# Shaping a nanobody against acylphosphatase

The target is acylphosphatase from Bacteroidota: MNTAIQIYVSGTLWKRGFRFYSMQKAVEYGICGTVNYGESHHEIIIHAEGDEKAIEKFVQWCSVGSPSCRIKKIETKPVGFLNYKTFDIIEN

The starting nanobody, numbered sequentially along its chain: QVKLQQSGGGLVQPGGSLRLSCAASESISRPYSMGWYRQAPGNQRELVATIGIVGTTKYADSVKGRFTISRDNAKNTVYLQMNNLEPGDTAVYYCNLKEYYGLDITYDYWGQGTQVTVSS

In silico complex, binder last:
């Protein structure tokens, strides 16, 4: 069963590779969507579409993050499908 | 430490309805799932319903179509709406919250239990 969510990751994230590692995990789990910094470099916003179980594993990975980051909080909310075919870093 | 505070329950006639609530005492910063289990006298505790990290629900066959689990993330609260109750639903109902770090469960919290009795 497919689902679409937005994930808010808070913590120490700037220049620590989180976005690139998230792309690797998204490919591994078959997840499409986007990743970008929020209003500050202390927040990353992810749109994720995919199988429900894969999305759960991806959110669980976000609690660990890249090796050098420090994750403070994870929040999720359901969103509408945008039907992404890839998972991409979006510049803000 | 997170504490789970349950409310609801009680005595109801067959065919009746009850709503159970379970609130976590504080905000949870990591991914978590919640669920309801029940235990009747002389039986092992059994799964009733779970709601996962991203809202995926799972139900025991015996309650499917009659019970609905839902979640309010802002309040860290899970609900169980129980419709068309049967005497076989009589049990102590327990709320559960599992907190994850990566794939590991780091904490497994249980509520105090609430009695649901379905009797004519």
């Amino acid at each position: 069963m497919n689902t679409a969510i937005q994930i808010y990751v808070s913590g120490t994230l700037w220049k620590r590779g989180f976005r690139f590692y998230s792309m690797q995990k998204a490919v591994e789990y078959g997840i499409c969507g986007t990743v970008n910094y929020g209003e500050s470099h202390h927040e990353i916003i992810i749109h994720a579409e995919g199988d429900e179980k894969a999305i759960e594993k991806f959110v669980q990975w976000c609690s660990v993050g890249s090796p050098s980051c420090r994750i403070k909080k994870i929040e999720t909310k359901p969103v509408g499908f945008l039907n992404y075919k890839t998972f991409d870093i979006i510049e803000n | 430490q997170v504490k789970l505070q349950q409310s609801g329950g009680g005595l109801v006639q067959p065919g009746g309805s009850l709503r159970l609530s379970c609130a976590a005492s504080e905000s949870i910063s990591r991914p978590y799932s919640m669920g309801w289990y029940r235990q009747a006298p002389g039986n092992q505790r059994e799964l009733v319903a779970t709601i996962g990290i991203v809202g995926t629900t799972k139900y025991a066959d015996s309650v499917k179509g009659r019970f609905t689990i839902s979640r309010d993330n802002a309040k860290n609260t899970v609900y169980l709406q129980m419709n068309n109750l049967e005497p076989g639903d009589t049990a102590v109902y327990y709320c559960n919250l599992k907190e994850y770090y990566g794939l590991d469960i780091t904490y497994d919290y249980w509520g105090q239990g609430t009695q649901v009795t379905v009797s004519s």

All structures and binding effects here are model predictions, so experiments might show something different.

## 1. Position 31

Is a mutant with glycine in place of the binder's Pro31 worth pursuing? No, it is predicted to bind worse than the starting design. In CDR1, proline rests against the target's Val59, Ser63 and Ile74, whereas the mutant has no reliable pose. Glycine probably costs both nonpolar contact and loop stiffness.

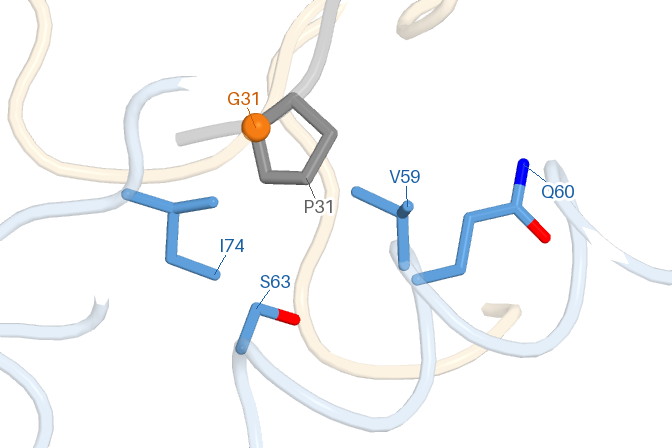
Glycine in place of Pro31 near target Val59, Ser63 and Ile74, with the old side chain gray, the new one orange and target residues blue. Here and below, any dashes link polar atoms that lie close in one sampled model; a bond that most other predictions lack is treated as absent in the text.

## 2. Positions 53 and 102

Does binding survive phenylalanine in place of the binder's Ile53 and serine in place of Gly102? No, it is predicted to weaken. Ile53 in CDR2 lies against target Val59 and Gln60, and the backbone of Gly102 in CDR3 hydrogen-bonds to target Ser63. The mutant's placement is uncertain, and either larger residue could be responsible.

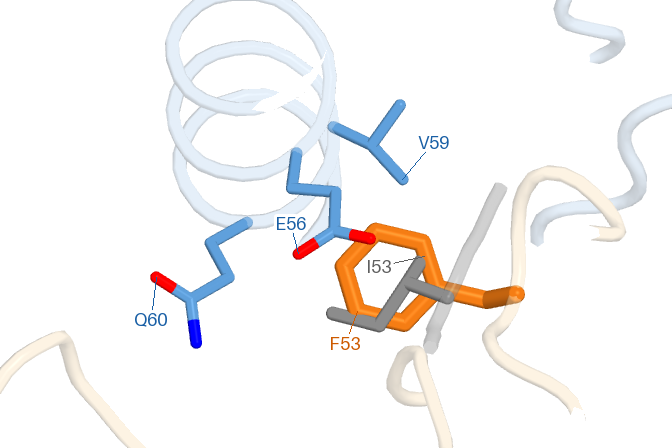
Phenylalanine in place of Ile53, near target Glu56, Val59 and Gln60.

## 3. Position 101

How does arginine in place of the binder's Tyr101 affect recognition? Predicted recognition suffers. The CDR3 tyrosine covers target Ser63 and Val64, and no dependable pose emerges with arginine. In this setting, the flexible, charged side chain apparently cannot make up for the ring.

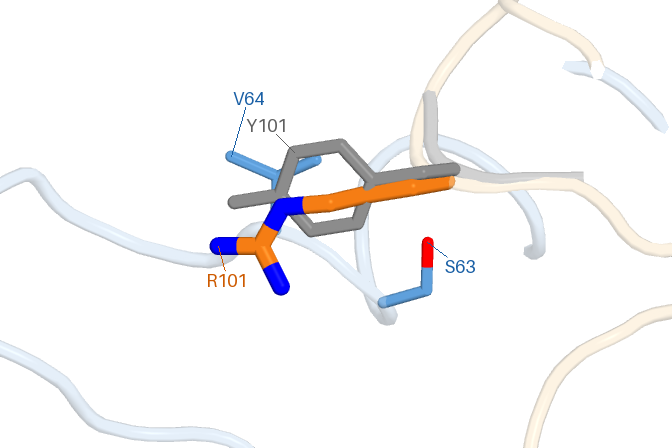
Arginine in place of Tyr101, near target Ser63 and Val64.

## 4. Positions 30 and 101

What happens to affinity with leucine in place of the binder's Arg30 and arginine in place of Tyr101? Predicted affinity rises sharply, making this mutant the best design so far. Arg30 has no steady contact, while leucine brushes target Ser63, Ile71, Lys72 and Ile74. Arg101 now hydrogen-bonds to the backbone of target Ser63 and Ile71, although binder Val54 and Tyr100 lose some packing.

Arg101 alone does worse, so the replacement at 30 makes the difference here, perhaps by removing a positive charge near target Lys72. Leu30 is not tested alone, and the two may cooperate.

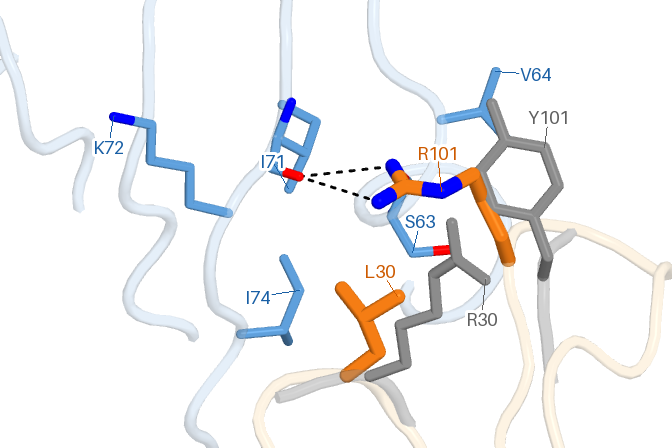
Leucine in place of Arg30 and arginine in place of Tyr101, near target Ser63, Val64, Ile71 and Lys72.

## 5. Positions 54 and 100

Do proline in place of the binder's Val54 and leucine in place of Tyr100 strengthen or weaken its grip? They greatly weaken the predicted grip. Val54 in CDR2 leans on target Glu56, and Tyr100 in CDR3 grazes target Gln60 and Ser63. The mutant has no trustworthy pose, and this pairing cannot separate the two effects.

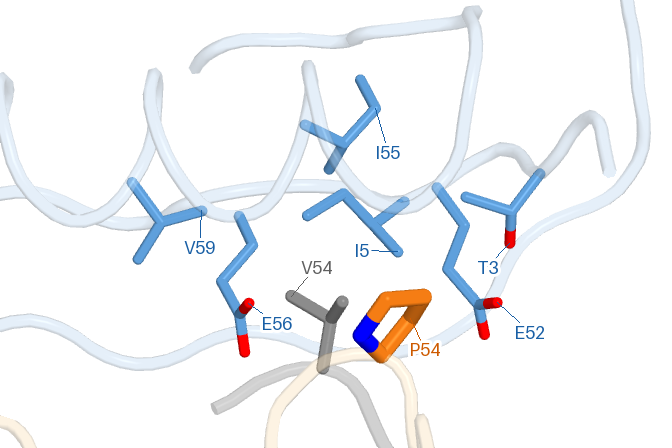
Proline in place of Val54, laid onto the earlier design's pose near target Ile5, Ile55 and Glu56.

## 6. Position 54

Is proline in place of the binder's Val54 worth pursuing alone? No, predicted binding is far worse. Proline reaches beyond target Glu56 to Thr3, Ile5, Glu52 and Ile55. However, binder Ile53 loses its packing and backbone hydrogen bond with Glu56 while picking up target Thr76, and binder Ser29 leaves target Lys73. The rigid ring seems to shift the loop, showing that wider contact need not mean a better fit.

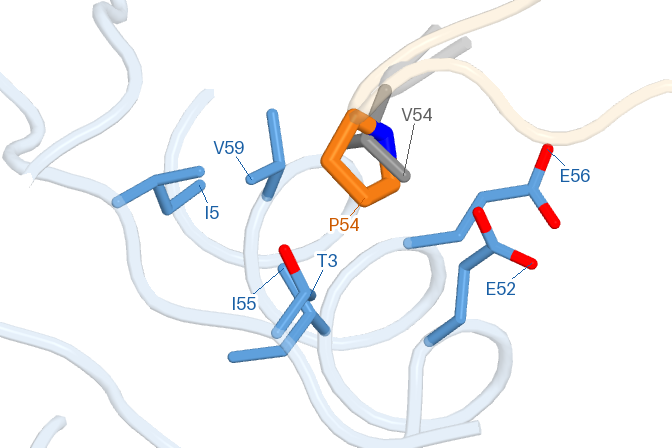
Proline in place of Val54, near target Thr3, Ile5, Glu52, Ile55 and Glu56.

## 7. Position 31

Does binding stay intact with glutamine in place of the binder's Pro31? No, it is expected to weaken severely, and no clear pose remains. A long polar side chain probably suits the largely nonpolar patch of target Val59, Ser63 and Ile74 less well than proline's compact ring.

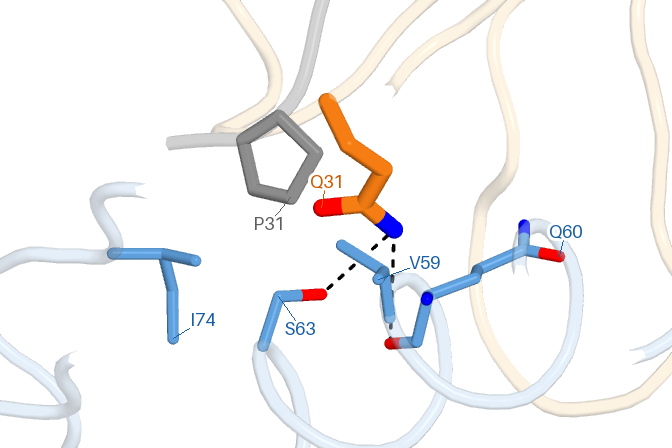
Glutamine in place of Pro31, near target Val59, Ser63 and Ile74.

## 8. Positions 30 and 56

What do glutamine in place of the binder's Leu30 and tyrosine in place of Thr56 do to recognition? Predicted recognition suffers badly, with no settled pose. One replacement puts a polar group near target Ile71 and Ile74, and the other removes the CDR2 threonine that touches and hydrogen-bonds to target Glu52. Either could matter.

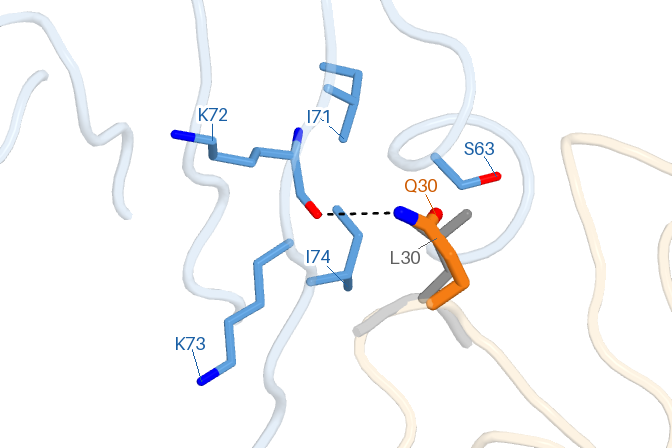
Glutamine in place of Leu30, near target Ser63, Ile71, Lys72 and Ile74.

## 9. Position 101

How does affinity change with serine in place of the binder's Arg101? Predicted affinity falls steeply, and the pose becomes uncertain. Serine can form hydrogen bonds, but is probably too short to reach the backbone of target Ser63 and Ile71 as arginine does.

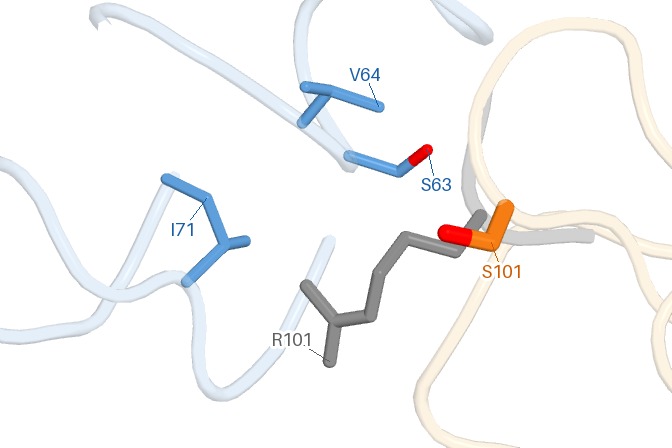
Serine in place of Arg101, near target Ser63, Val64 and Ile71.

## 10. Position 101

Does phenylalanine in place of the binder's Arg101 tighten or loosen its grip? It loosens the modelled grip considerably. The ring settles on target Ser63 and Val64, like the original tyrosine, but cannot supply arginine's hydrogen bonds. With Leu30 present, a long hydrogen-bond donor appears preferable to aromatic packing.

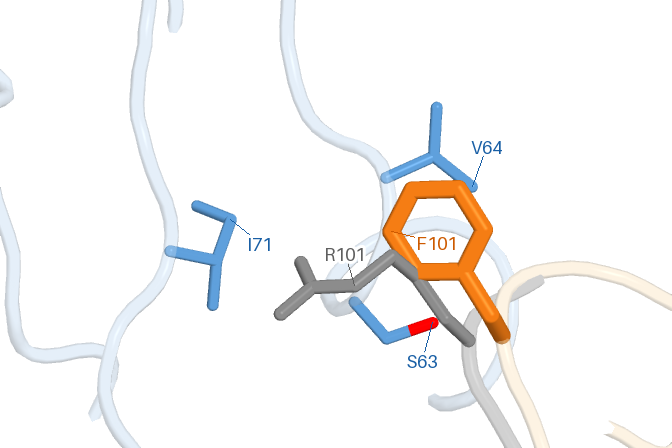
Phenylalanine in place of Arg101, near target Ser63, Val64 and Ile71.

## 11. Position 52

Is leucine in place of the binder's Gly52 worth pursuing? Yes, it is predicted to bind better and becomes the best design so far. Glycine in CDR2 hardly reaches target Glu56, whereas leucine lies against target Glu52 and Glu56, probably filling a gap along their side-chain carbons. Binder Val54 gains contact with target Ile55 and a backbone hydrogen bond to Glu56, and binder Tyr100 regains target Gln60. Arg101 gives up its bond to target Ser63.

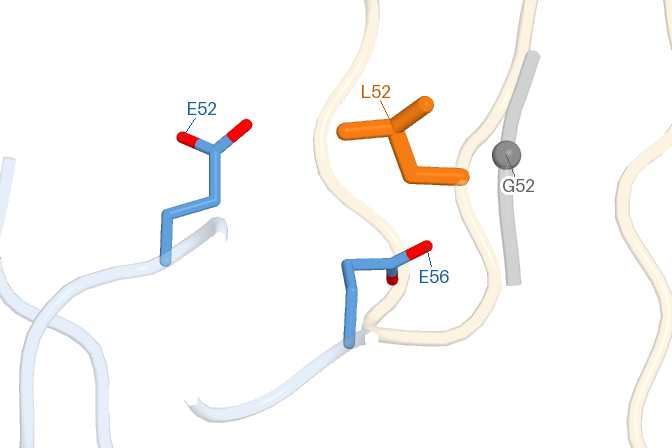
Leucine in place of Gly52, near target Glu52 and Glu56.

## 12. Position 31

Does binding survive valine in place of the binder's Pro31? No, predicted binding weakens greatly, leaving no convincing pose. Valine is nonpolar and similar in size, so greasy contact with target Val59 and Ile74 is seemingly not enough. Alongside glycine and glutamine, this suggests that proline's shape and backbone restraint matter.

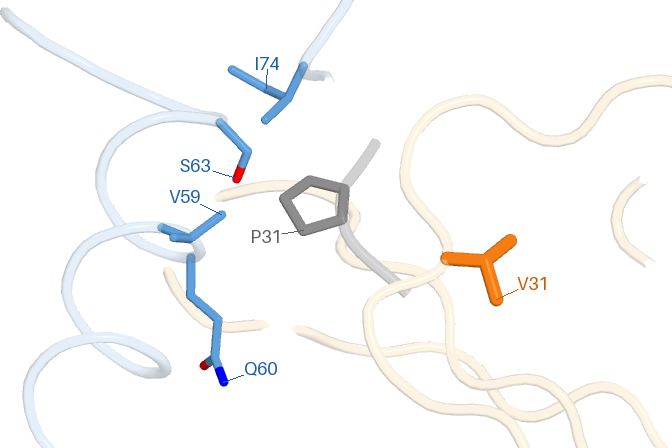
Valine in place of Pro31, laid onto the earlier design's pose near target Val59, Ser63 and Ile74.

## 13. Position 102

How does glutamine in place of the binder's Gly102 affect recognition? Predicted recognition suffers heavily, and the mutant cannot be placed reliably. Glycine's backbone hydrogen-bonds to target Gln60 and Ser63, a close approach to the helix that may leave no room for a side chain.

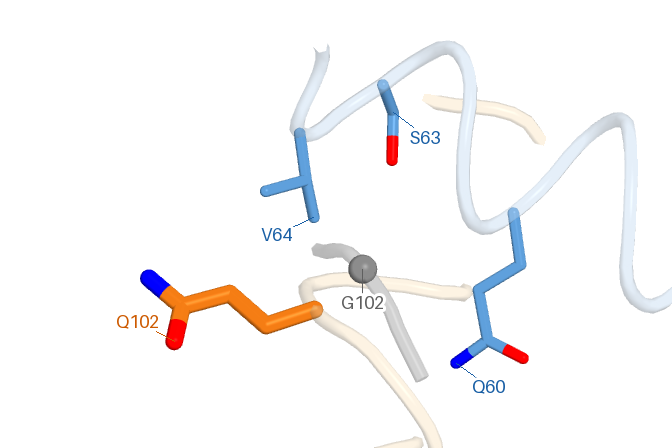
Glutamine in place of Gly102, near target Gln60, Ser63 and Val64.

## 14. Position 102

What becomes of affinity with arginine in place of the binder's Gly102? Predicted affinity drops sharply, again without a dependable pose. Neutral and charged side chains fare alike beside target Gln60 and Ser63, which points to crowding or a backbone bend that favors glycine.

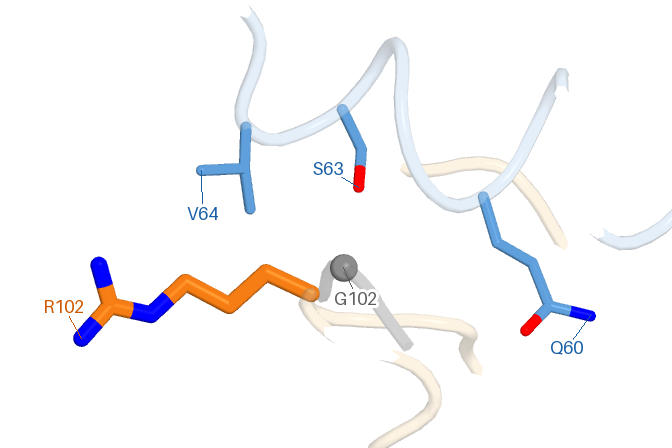
Arginine in place of Gly102, laid onto the earlier design's pose near target Gln60, Ser63 and Val64.

## 15. Position 103

Does valine in place of the binder's Leu103 strengthen or weaken its grip? It strengthens the predicted grip, and this mutant becomes the best design so far. The CDR3 leucine touches target Lys57 and Gln60, while valine touches Gln60 and Trp61. The shorter side chain may let the loop reseat: binder Asp104 gains a salt bridge with Lys57 and a backbone hydrogen bond to Gln60, and binder Leu30 settles on target Ser63. In exchange, binder Val54 leaves target Ile55 and Gly102 loses its bond to Gln60.

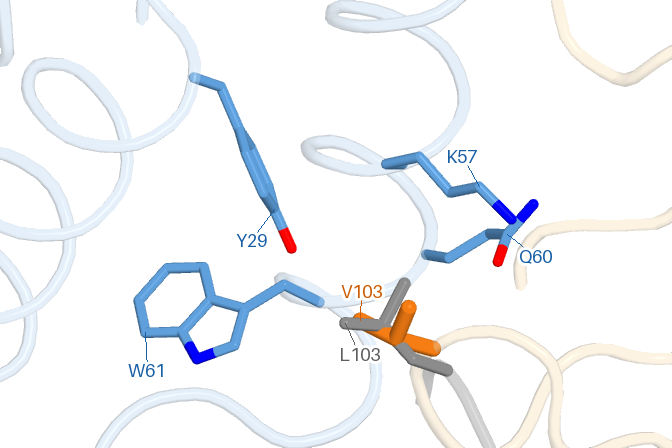
Valine in place of Leu103, near target Lys57, Gln60 and Trp61.

## 16. Positions 30 and 52

Is a mutant with phenylalanine in place of the binder's Leu30 and isoleucine in place of Leu52 worth pursuing? Yes, predicted binding improves, and it takes over as the best design so far. Phenylalanine's broad ring extends the contact from target Ser63 to Ile71 and Lys72. Leu52 by now touches only target Glu56, while isoleucine also reaches target Glu52, which gains a salt bridge with binder Lys58. Binder Pro31 and Gly102 lose contact with Ser63. Fuller packing may explain the gain, but neither replacement can be credited alone.

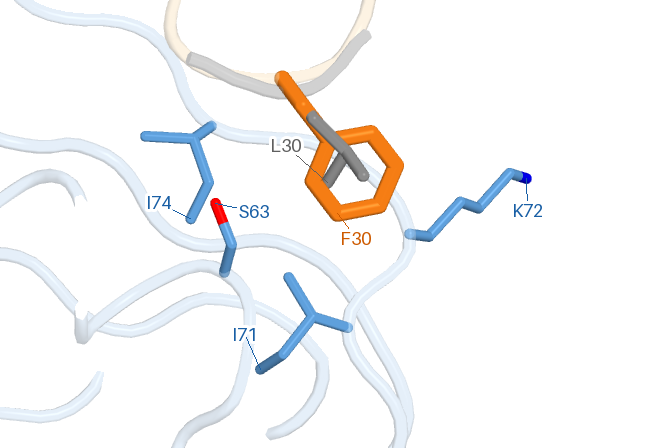
Phenylalanine in place of Leu30, near target Ser63, Ile71 and Lys72.

## 17. Positions 53 and 103

Does binding survive valine in place of the binder's Ile53 and leucine in place of Val103? No, it is predicted to weaken markedly, with no reliable pose. Ile53 spans target Glu56, Val59 and Gln60, and Val103 now rests on target Lys57 and Trp61. Shortening the first may leave a gap, while lengthening the second undoes an earlier gain, but their shares are unknown.

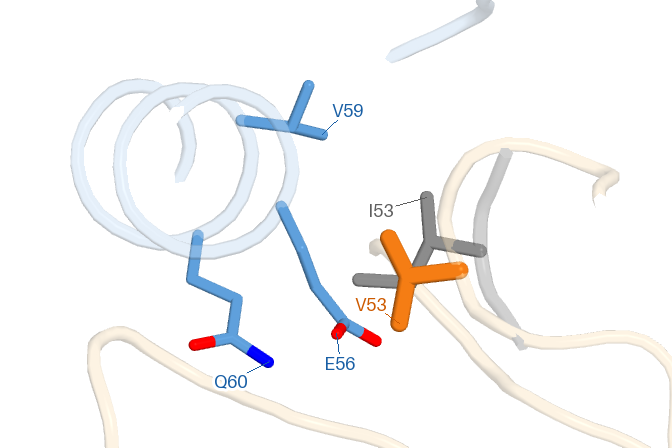
Valine in place of Ile53, near target Glu56, Val59 and Gln60.

## 18. Position 100

What does leucine in place of the binder's Tyr100 do to recognition? Predicted recognition suffers greatly, and the pose is unresolved. Tyrosine lies against target Gln60 and forms a backbone hydrogen bond to target Ser63. Leucine could in principle keep that bond, so the flat ring probably matters for packing or for supporting the loop.

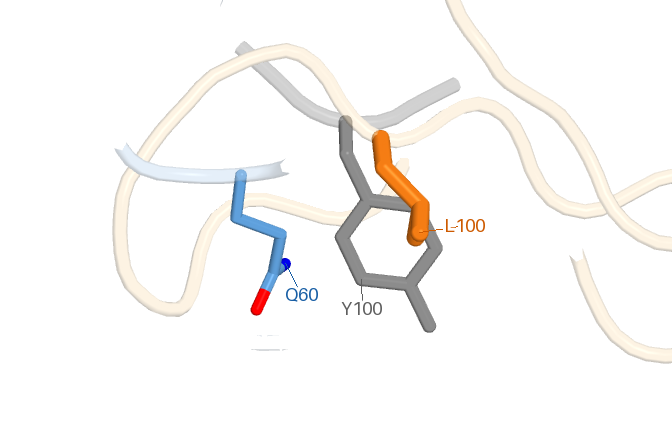
Leucine in place of Tyr100, near target Gln60.

## 19. Positions 29 and 103

How does affinity respond to glutamate in place of the binder's Ser29 and tyrosine in place of Val103? Predicted affinity falls a long way, and no firm pose emerges. Ser29 in CDR1 touches target Lys73 and pairs backbone to backbone with target Ile74. Glutamate might disturb that pairing despite the nearby positive charge, or tyrosine might crowd target Lys57 and Trp61.

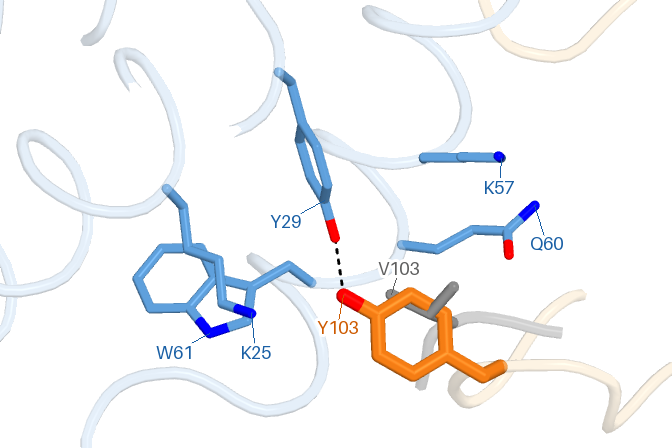
Tyrosine in place of Val103, near target Lys57, Gln60 and Trp61.

## What this target favors

The best design overall is mutant 16, which carries Phe30, Ile52, Arg101 and Val103: QVKLQQSGGGLVQPGGSLRLSCAASESISFPYSMGWYRQAPGNQRELVATIIIVGTTKYADSVKGRFTISRDNAKNTVYLQMNNLEPGDTAVYYCNLKEYRGVDITYDYWGQGTQVTVSS

It has a confidently modelled interface and is predicted to bind far better than the start.

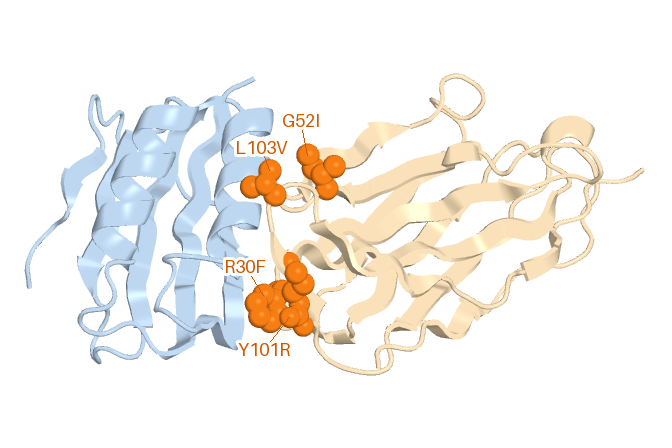
The whole final complex, with the target pale blue, the binder pale orange and side chains that differ from the start as orange spheres.

Along the target's strand from Ile71 to Ile74 and the adjoining helix, the predictions favor a large nonpolar side chain at binder position 30 and proline at 31, with Ser29 pairing through its backbone.

Around target Glu52, Glu56 and Val59, they favor branched nonpolar residues at binder positions 52, 53 and 54, while binder Thr56 and Lys58 supply polar partners for Glu52.

Around target Lys57, Gln60, Trp61 and Ser63, they favor the binder's aromatic Tyr100, tiny Gly102 and compact Val103, with Asp104 meeting the charge of Lys57. Arginine is preferred at binder position 101 when tested alongside Leu30, though it has no steady contact in the final model, so its role there is uncertain.

The predictions argue against replacing the binder's Pro31, putting proline at 54, trading the ring at 100 for leucine or adding bulk at 102. They also warn that a replacement that hurts alone can belong to a better design once a second position changes.